# Mutating a minibinder against a Desulfobacterales glycoprotease

The target is a glycoprotease from Desulfobacterales, or possibly one domain of it: MIICAIDMSGDRCSIGIGQKQSIIAETSTYTPMRHLPKIMPQIDFTLKQASKTIHDIDLFCAVSGPGSWTGIRIAITMLKSFGHVLSKPCVTISSLDALACNMRFVRPLVFPIIDAARKQVYYAGYNCHDESPQNIEQPTLLKLAEFLEKITTPSILLGDGIYAHSDMIQKSNRKNLFIAPDSFNKINISHVIELGYQKFQKNGSDKLHDIAPNYLQQTDAERNFDKNIRTI

The starting minibinder is: MKAYEVIIKKLSDKVPEKLIKKLEKFFSGEDASKEVAQELYEEVVQAHVESGYDDGNEDFWKQLIELLEVYVNS

This is the structural model for those sequences.
């Protein structure tokens, strides 16, 4: 099974081509916000490096968020376009799940945090004791100060929420709080391929008409319902 | 076959060849600006209207139009 994975949920455009759970080729580029993303040429280049064509792809995967609104829309729309035109299965992967895969075989609890503006973060909690991170706290949107107060046991933080909130995190002076090295704060496209393969083997394809960006609107949407009814 | 060609091939008998060539240049990255994306969005929407809304093609048209819209707004 040949898999094409797309992630634009952060500050990069990452493309991966894999066989089952194993990466064959990958590319990453930083795309300035003022320029159109050249995702199709990047897909073609990555396919060429894997000695594959677009017709060789058996499964398309994309990171659905939370994260960059514009980047996620581009990735999801591209995923759906290929799925429809090629009649191929598609799956979406949470950015929080993908980040958690950077922290395997660790004893502390793991909390990926993604910047959500207004001093808020998207986060989830994971047990990363073995090879497969286990979600133990569902994805939530809340103020960073409130999140930091919840930390009572040894815990590792990672994700771009660290950069956006570095001052508040440092001022918290939490002895149980460990900040992952910078190399662990970005999604690795090989983890998107692994998770995409596992999700497809367990559940099959997502339905194309149900594929949408994941904005974790359940908590924040309740507070902003009247002002953000257009939010997906 | 390049990734964008699979999308454009679905249009080959539905729109003018001139529009096909514009789409090829755009998705290949040769002529990819927001202004060109806006022009292509308008031309593809008009071609969709003129197609008479075929059942087998409606999802294809919607996906292509949405893809161009994302480029226009990106």

All structures and binding effects described here are predicted by computation, and none has been measured.

1. The first variant carries E66D. Glu66, in the binder's fourth helix, rests against the target's Thr77. The E66D variant should bind about as well as the starting design, which remains the best so far. Aspartate keeps the negative charge but is one carbon shorter and only grazes Thr77, suggesting that this contact contributes little.

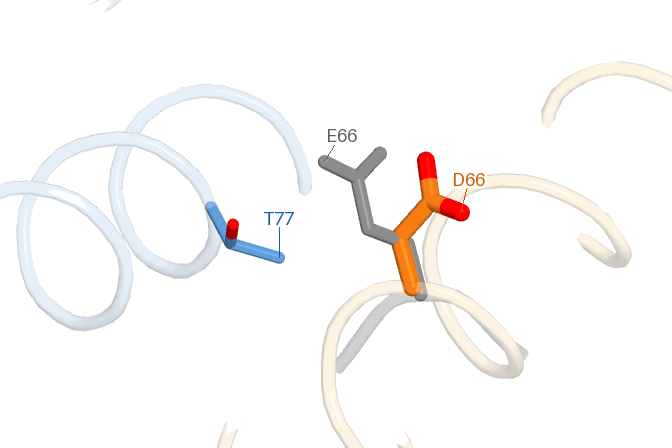
E66D beside the target's Thr77, with the old side chain in gray, the new one in orange and target residues in blue. Dashes in these pictures mark polar contacts in a single prediction; the text counts only contacts that most of the models share.

2. Next come A32S and F60S. The binder's loop residue Ala32 brushes the target's Leu36, while Phe60, in helix 4, lies against the target's His84 and Val85 and makes a backbone hydrogen bond to His84. In this binder, the pair is predicted to boost binding, and both mutations are carried forward. Ser32 settles against the target's Pro37, and Ser60 trades the ring's packing for a further hydrogen bond to His84. A small polar group may suit that histidine, but either serine could account for the gain.

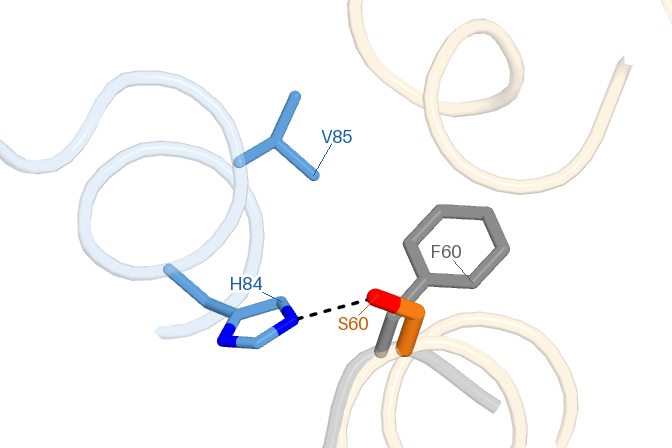
F60S with the target's His84 and Val85.

3. This variant combines M1Y and I7F. The binder's Met1 lightly touches the target's Ile54 and His55, and Ile7, in helix 1, sits against the target's Met40, Ser81 and Phe82. Looking at the two together, the predicted binding verdict is unfavorable, and neither is kept. Tyr1 finds no lasting partner. Phe7 meets the same residues as isoleucine did, but the binder loses the added hydrogen bond from Ser60 and the contact between Gln63 and the target's Lys80. The larger ring may nudge helix 4 aside, although M1Y could also be responsible.

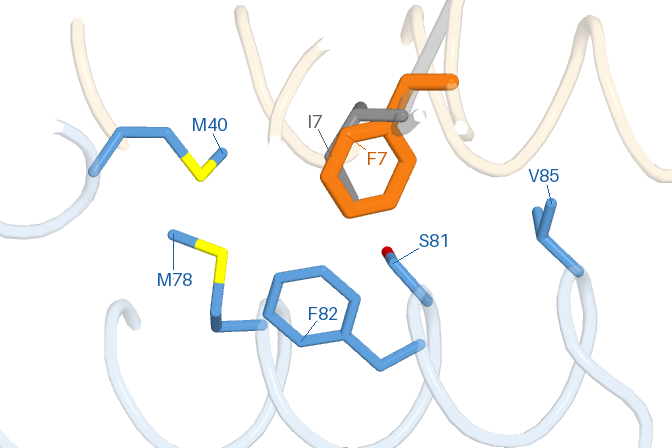
I7F among the target's Met40, Met78, Ser81, Phe82 and Val85.

4. The mutation V70Y replaces a helix 4 valine that touches the target's Arg73 and Ile74. V70Y is expected to have a neutral influence on binding, so valine stays. Tyrosine keeps Ile74 but lets go of Arg73, and small gains and losses appear elsewhere. Its extra bulk apparently finds no useful surface to cover.

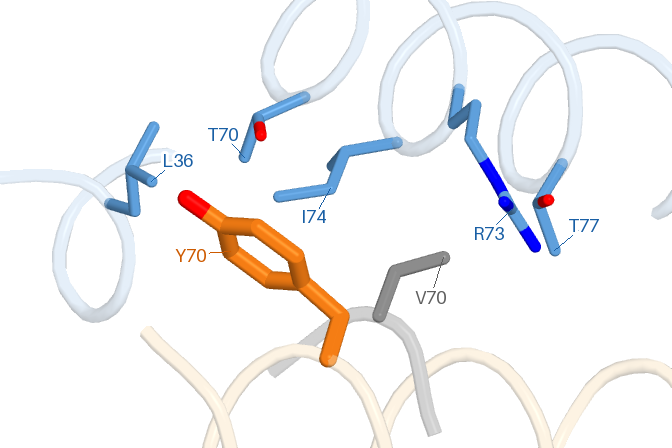
V70Y near the target's Leu36, Thr70, Arg73, Ile74 and Thr77.

5. Here F27V is paired with E69D. Phe27, in the binder's second helix, leans on the target's Met40, and Glu69, in helix 4, just reaches the target's Arg73. Predicted binding goes down relative to the best design so far, and the pair is dropped. Asp69 forms a salt bridge with Arg73, but Val27 only skims the target's Pro37, Met40 and Pro41, and helix 1 loses some contacts while gaining others at the target's Val85. Valine may be too short for this site, though the pair cannot be separated. A new salt bridge does not guarantee a better design.

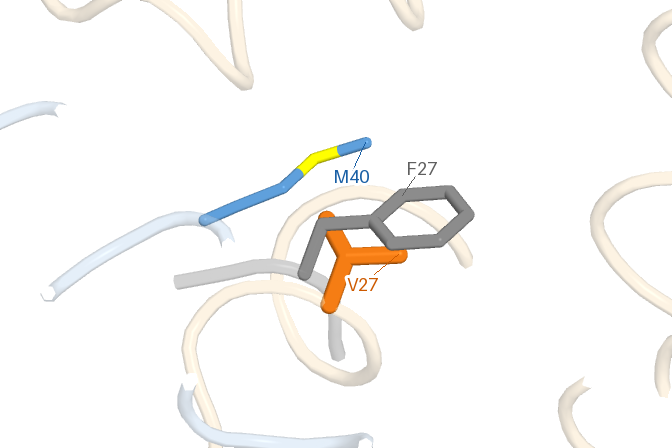
F27V beside the target's Met40.

6. G29A adds a methyl group to a binder loop glycine that makes only glancing contact with the target's Lys38 and Pro41. The G29A variant should bind about as tightly as the best design so far, and glycine is retained. Alanine does rest against Lys38, but so small a contact with a flexible side chain is probably worth little.

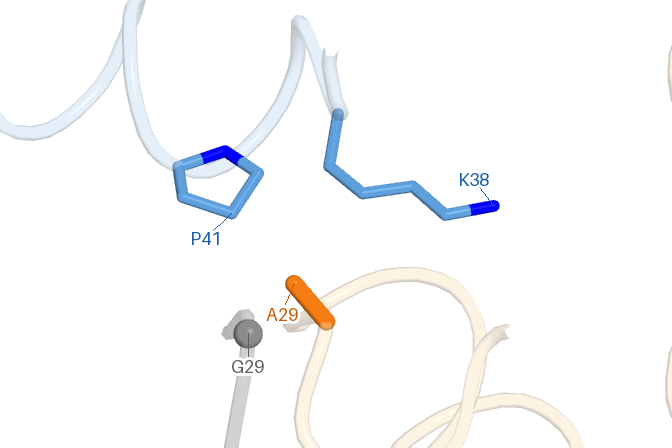
G29A with the target's Lys38 and Pro41.

7. This variant brings together A3M, V6I, E66Y and Y71Q. In helix 1, Ala3 makes a backbone hydrogen bond to the target's Asp44 and touches its Ile54 and Phe82, while Val6 nestles among the target's Ile54, Val85 and Leu86. In helix 4, Glu66 meets the target's Thr77, and Tyr71 covers its Leu36 and Pro37. Together these mutations sharply reduce predicted binding and are discarded. The complex cannot be modelled reliably, so there are no new contacts to interpret. Crowding at the close-fitting position 3 and loss of the ring at position 71 are both plausible causes.

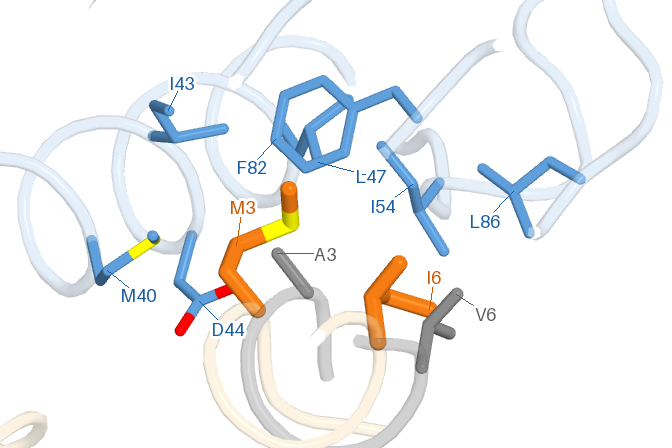
A3M and V6I with the target's Met40, Ile43, Asp44, Leu47, Ile54, Phe82 and Leu86.

8. F27R changes the binder phenylalanine that lies against the target's Met40. Looking at F27R, the computed verdict is strongly unfavorable, and it is not adopted. Again no trustworthy arrangement of the complex emerges, but this time a single mutation is responsible. A charged group is probably costly beside the nonpolar methionine, and it may also disturb the binder's own core.

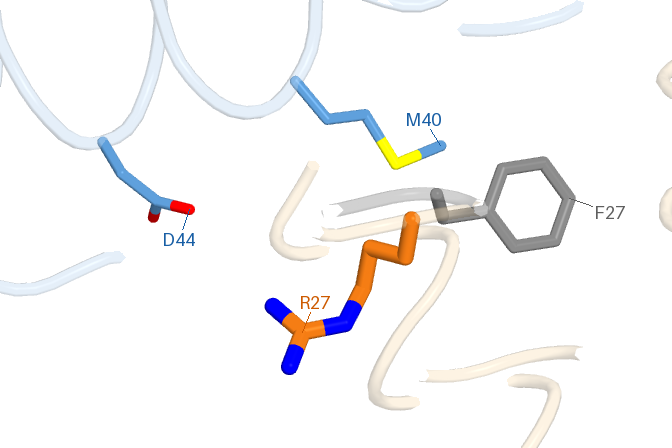
F27R laid onto the earlier design's pose, with the target's Met40 and Asp44.

9. F27L also replaces the ring that touches the target's Met40. This mutation is predicted to favor binding, and the variant becomes the best design so far. Leu27 makes only light contact with the target's Met40 and Pro41, and Ser60 loses its added hydrogen bond. The binder's Met1, Ala3 and Lys9 gain contacts with the target's His55, Ile43 and Val85, respectively, but the same shifts accompany the neutral G29A, so contacts do not explain the improvement. Taken with phenylalanine, valine and arginine, the result suggests that a medium-sized nonpolar side chain fits best.

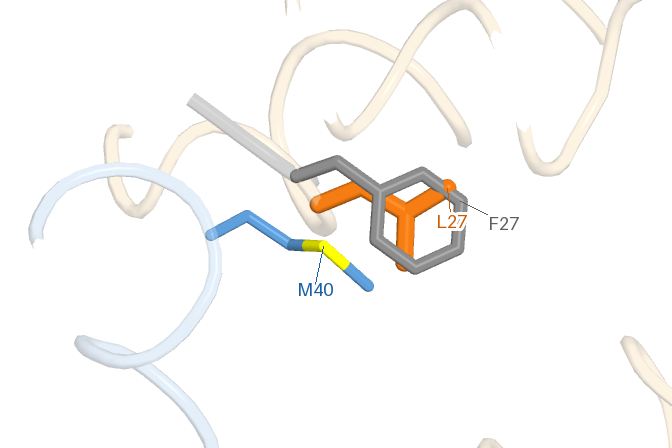
F27L beside the target's Met40.

10. The next mutations are K2E, Q63E, Y71F and S74A. The binder's Lys2 lies against the target's Asp44, and Gln63 touches the target's Thr77 and hydrogen-bonds to its Ser81. Tyr71 covers the target's Leu36 and Pro37, and the terminal Ser74 grazes its Met33. Predicted binding falls steeply, and none of the four is kept. Glu63 hydrogen-bonds to the target's Ser81 and His84, Phe71 preserves the ring contacts, and Ala74 touches little. Glu2, however, places a negative charge next to Asp44. That repulsion is the most visible suspect, although it is not tested alone.

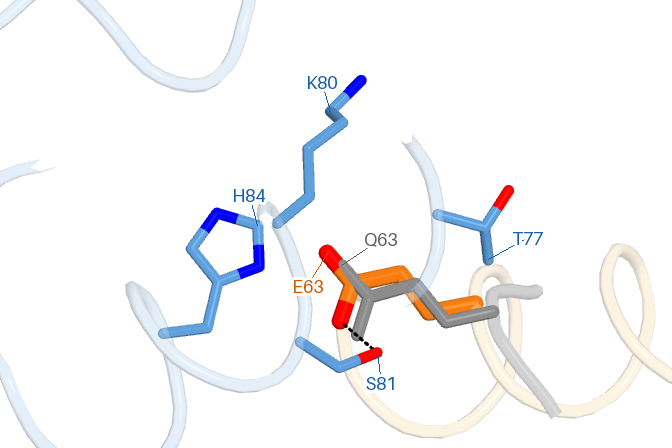
Q63E with the target's Thr77, Lys80, Ser81 and His84.

11. This variant carries Y4S, K9E, E66R and L67V. In helix 1, Tyr4 touches the target's Met40 and Lys9 its Val85. In helix 4, Glu66 now forms a salt bridge with the target's Arg73 as well as touching Thr77, and Leu67 sits against the target's Ile74 and Thr77. The variant should bind far less tightly than the best design so far, which stands. Ser4 hardly reaches Met40, Glu9 has no stable partner, and Val67 shifts to the target's Met78. Arg66 gives up the salt bridge and turns toward the target's Asn228 and Ile232. Reduced nonpolar coverage and the reversed charge near Arg73 could both contribute.

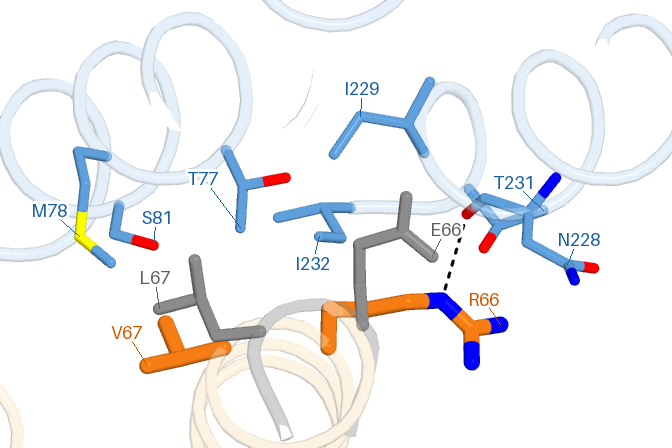
E66R and L67V with the target's Thr77, Met78, Ser81, Asn228, Ile229, Thr231 and Ile232.

12. Q63T and E66Q both alter helix 4, where Gln63 touches the target's Thr77 and hydrogen-bonds to its Ser81, and Glu66 pairs with its Arg73. In this binder, the combination is expected to reduce binding, so it is set aside. Thr63 still touches Ser81 but makes no hydrogen bond, and the uncharged Gln66 leaves Arg73 for the target's Phe225. Losing either polar interaction could explain the decline.

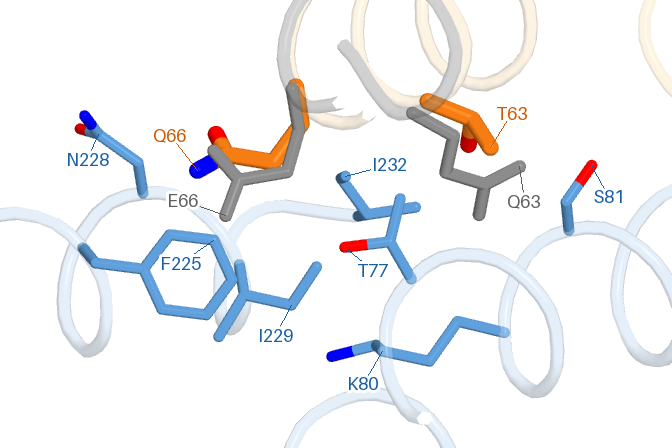
Q63T and E66Q with the target's Thr77, Lys80, Ser81, Phe225, Asn228, Ile229 and Ile232.

13. Now E66Q is combined with V6F. The binder's Val6 fits among the target's Ile54, Phe82, Val85 and Leu86, while Glu66 holds the salt bridge to the target's Arg73. Looking at this pair, the predicted verdict is very unfavorable, and both are dropped. The binder shifts on the target, with Phe6 reaching His55 and both Phe6 and Ile7 losing Phe82. Gln66 moves to the target's Asn228 and Ile229. The drop is larger than with Q63T and E66Q, which hints that phenylalanine overfills the hollow that valine occupies.

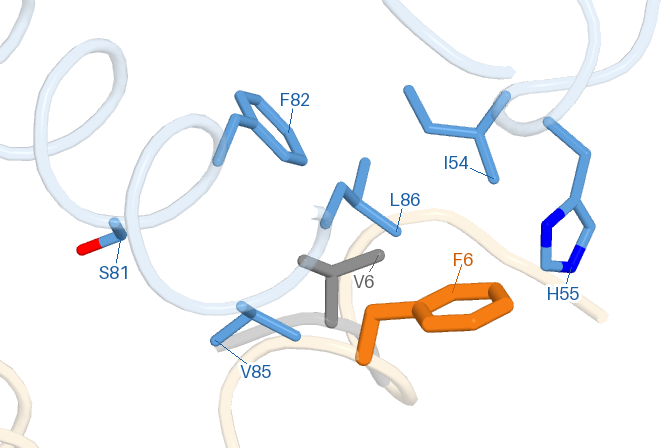
V6F among the target's Ile54, His55, Ser81, Phe82, Val85 and Leu86.

14. This variant introduces K2L, S32Y, Q63D and V70L. The binder's Lys2 touches the target's Asp44, and Ser32 its Pro37. Gln63 meets the target's Thr77 and hydrogen-bonds to its Ser81, and Val70 contacts the target's Thr70, Arg73 and Ile74. The set is predicted to favor binding, and all four enter the best design so far. Tyr32 spreads across the target's Leu36, Pro37 and Lys38, and both it and the binder's Tyr71 now hydrogen-bond to the Pro37 backbone. Leu2 stays against Asp44, Asp63 touches Ser81 without a hydrogen bond, and Leu70 keeps Arg73 and Ile74. The fuller grip on the Pro37 loop is an appealing explanation, since tyrosine offers both a broad ring and a hydroxyl, but no mutation is isolated.

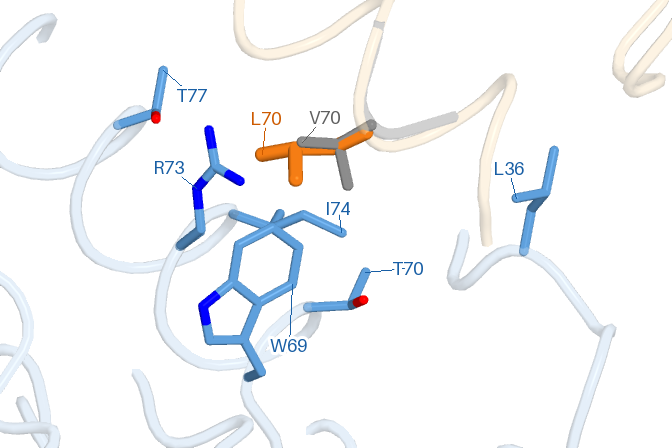
V70L near the target's Leu36, Trp69, Thr70, Arg73, Ile74 and Thr77.

15. Here the mutations are M1K, K34A, D63S and L70Y. The binder's Met1 touches the target's His55, and Lys34, in helix 3, brushes the target's Arg34 and Leu36. Asp63 lies against the target's Ser81, and Leu70 against its Arg73 and Ile74. Predicted binding goes down a long way, and the set is discarded. Lys1 keeps His55, Ala34 loses steady contact, and Ser63 hydrogen-bonds to Ser81. Tyr70 swings away to the target's Leu36 and Thr70, while helix 1 loses contacts with the target's Ile43, Phe82 and Val85. Because tyrosine is neutral when it replaces valine at position 70, it cannot simply be blamed here, and the cause remains unresolved.

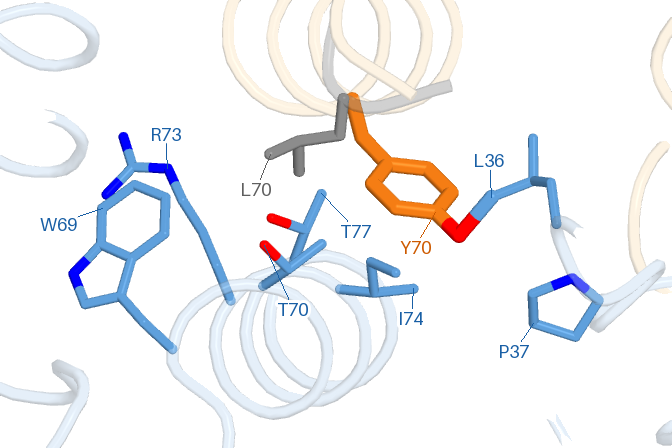
L70Y near the target's Leu36, Pro37, Trp69, Thr70, Arg73, Ile74 and Thr77.

The best design overall is variant 14, which differs from the start by K2L, F27L, A32Y, F60S, Q63D and V70L. It is predicted to bind far better than the start, and its interface is modelled with confidence.

Its sequence is: MLAYEVIIKKLSDKVPEKLIKKLEKFLSGEDYSKEVAQELYEEVVQAHVESGYDDGNEDSWKDLIELLELYVNS

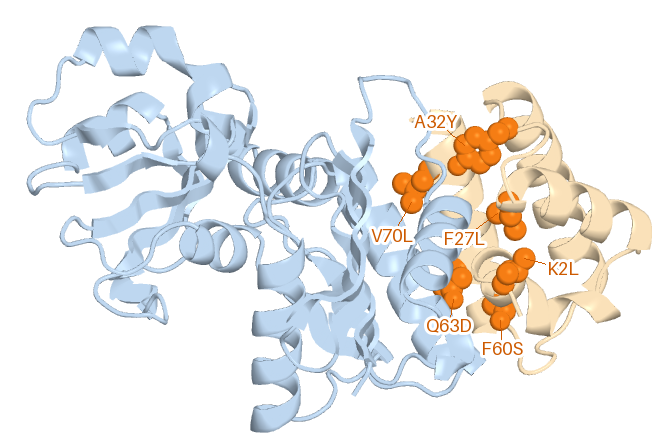
The whole final complex, with the target in pale blue, the binder in pale orange and the side chains that differ from the start as orange spheres.

For this target, the predictions favor a largely nonpolar interface with a few well-placed polar groups. Helix 1 appears to need compact side chains, with Ala3 and Val6 fitting the patch formed by the target's Ile43, Ile54, Phe82, Val85 and Leu86. The binder's Tyr4, Ile7, Leu27 and Leu67 surround the target's Met40. Position 27 has the clearest evidence, with leucine preferred to phenylalanine and arginine strongly disfavored.

At the target's loop from Leu36 to Lys38, the best design uses Tyr32 and Tyr71 for both packing and hydrogen bonds. Along helix 4, it places Leu70 against the target's Ile74 and Glu66 opposite its Arg73. Every variant that removes the acid at position 66 has weaker predicted binding, although each carries other mutations too. Position 60 does not seem to need a ring.

The predictions argue against a positive charge at position 27. More tentatively, since the evidence comes from combined mutations, they disfavor bulkier residues at positions 3, 6 and 7, smaller ones at 4 and 67, and an acid at position 2 beside the target's Asp44.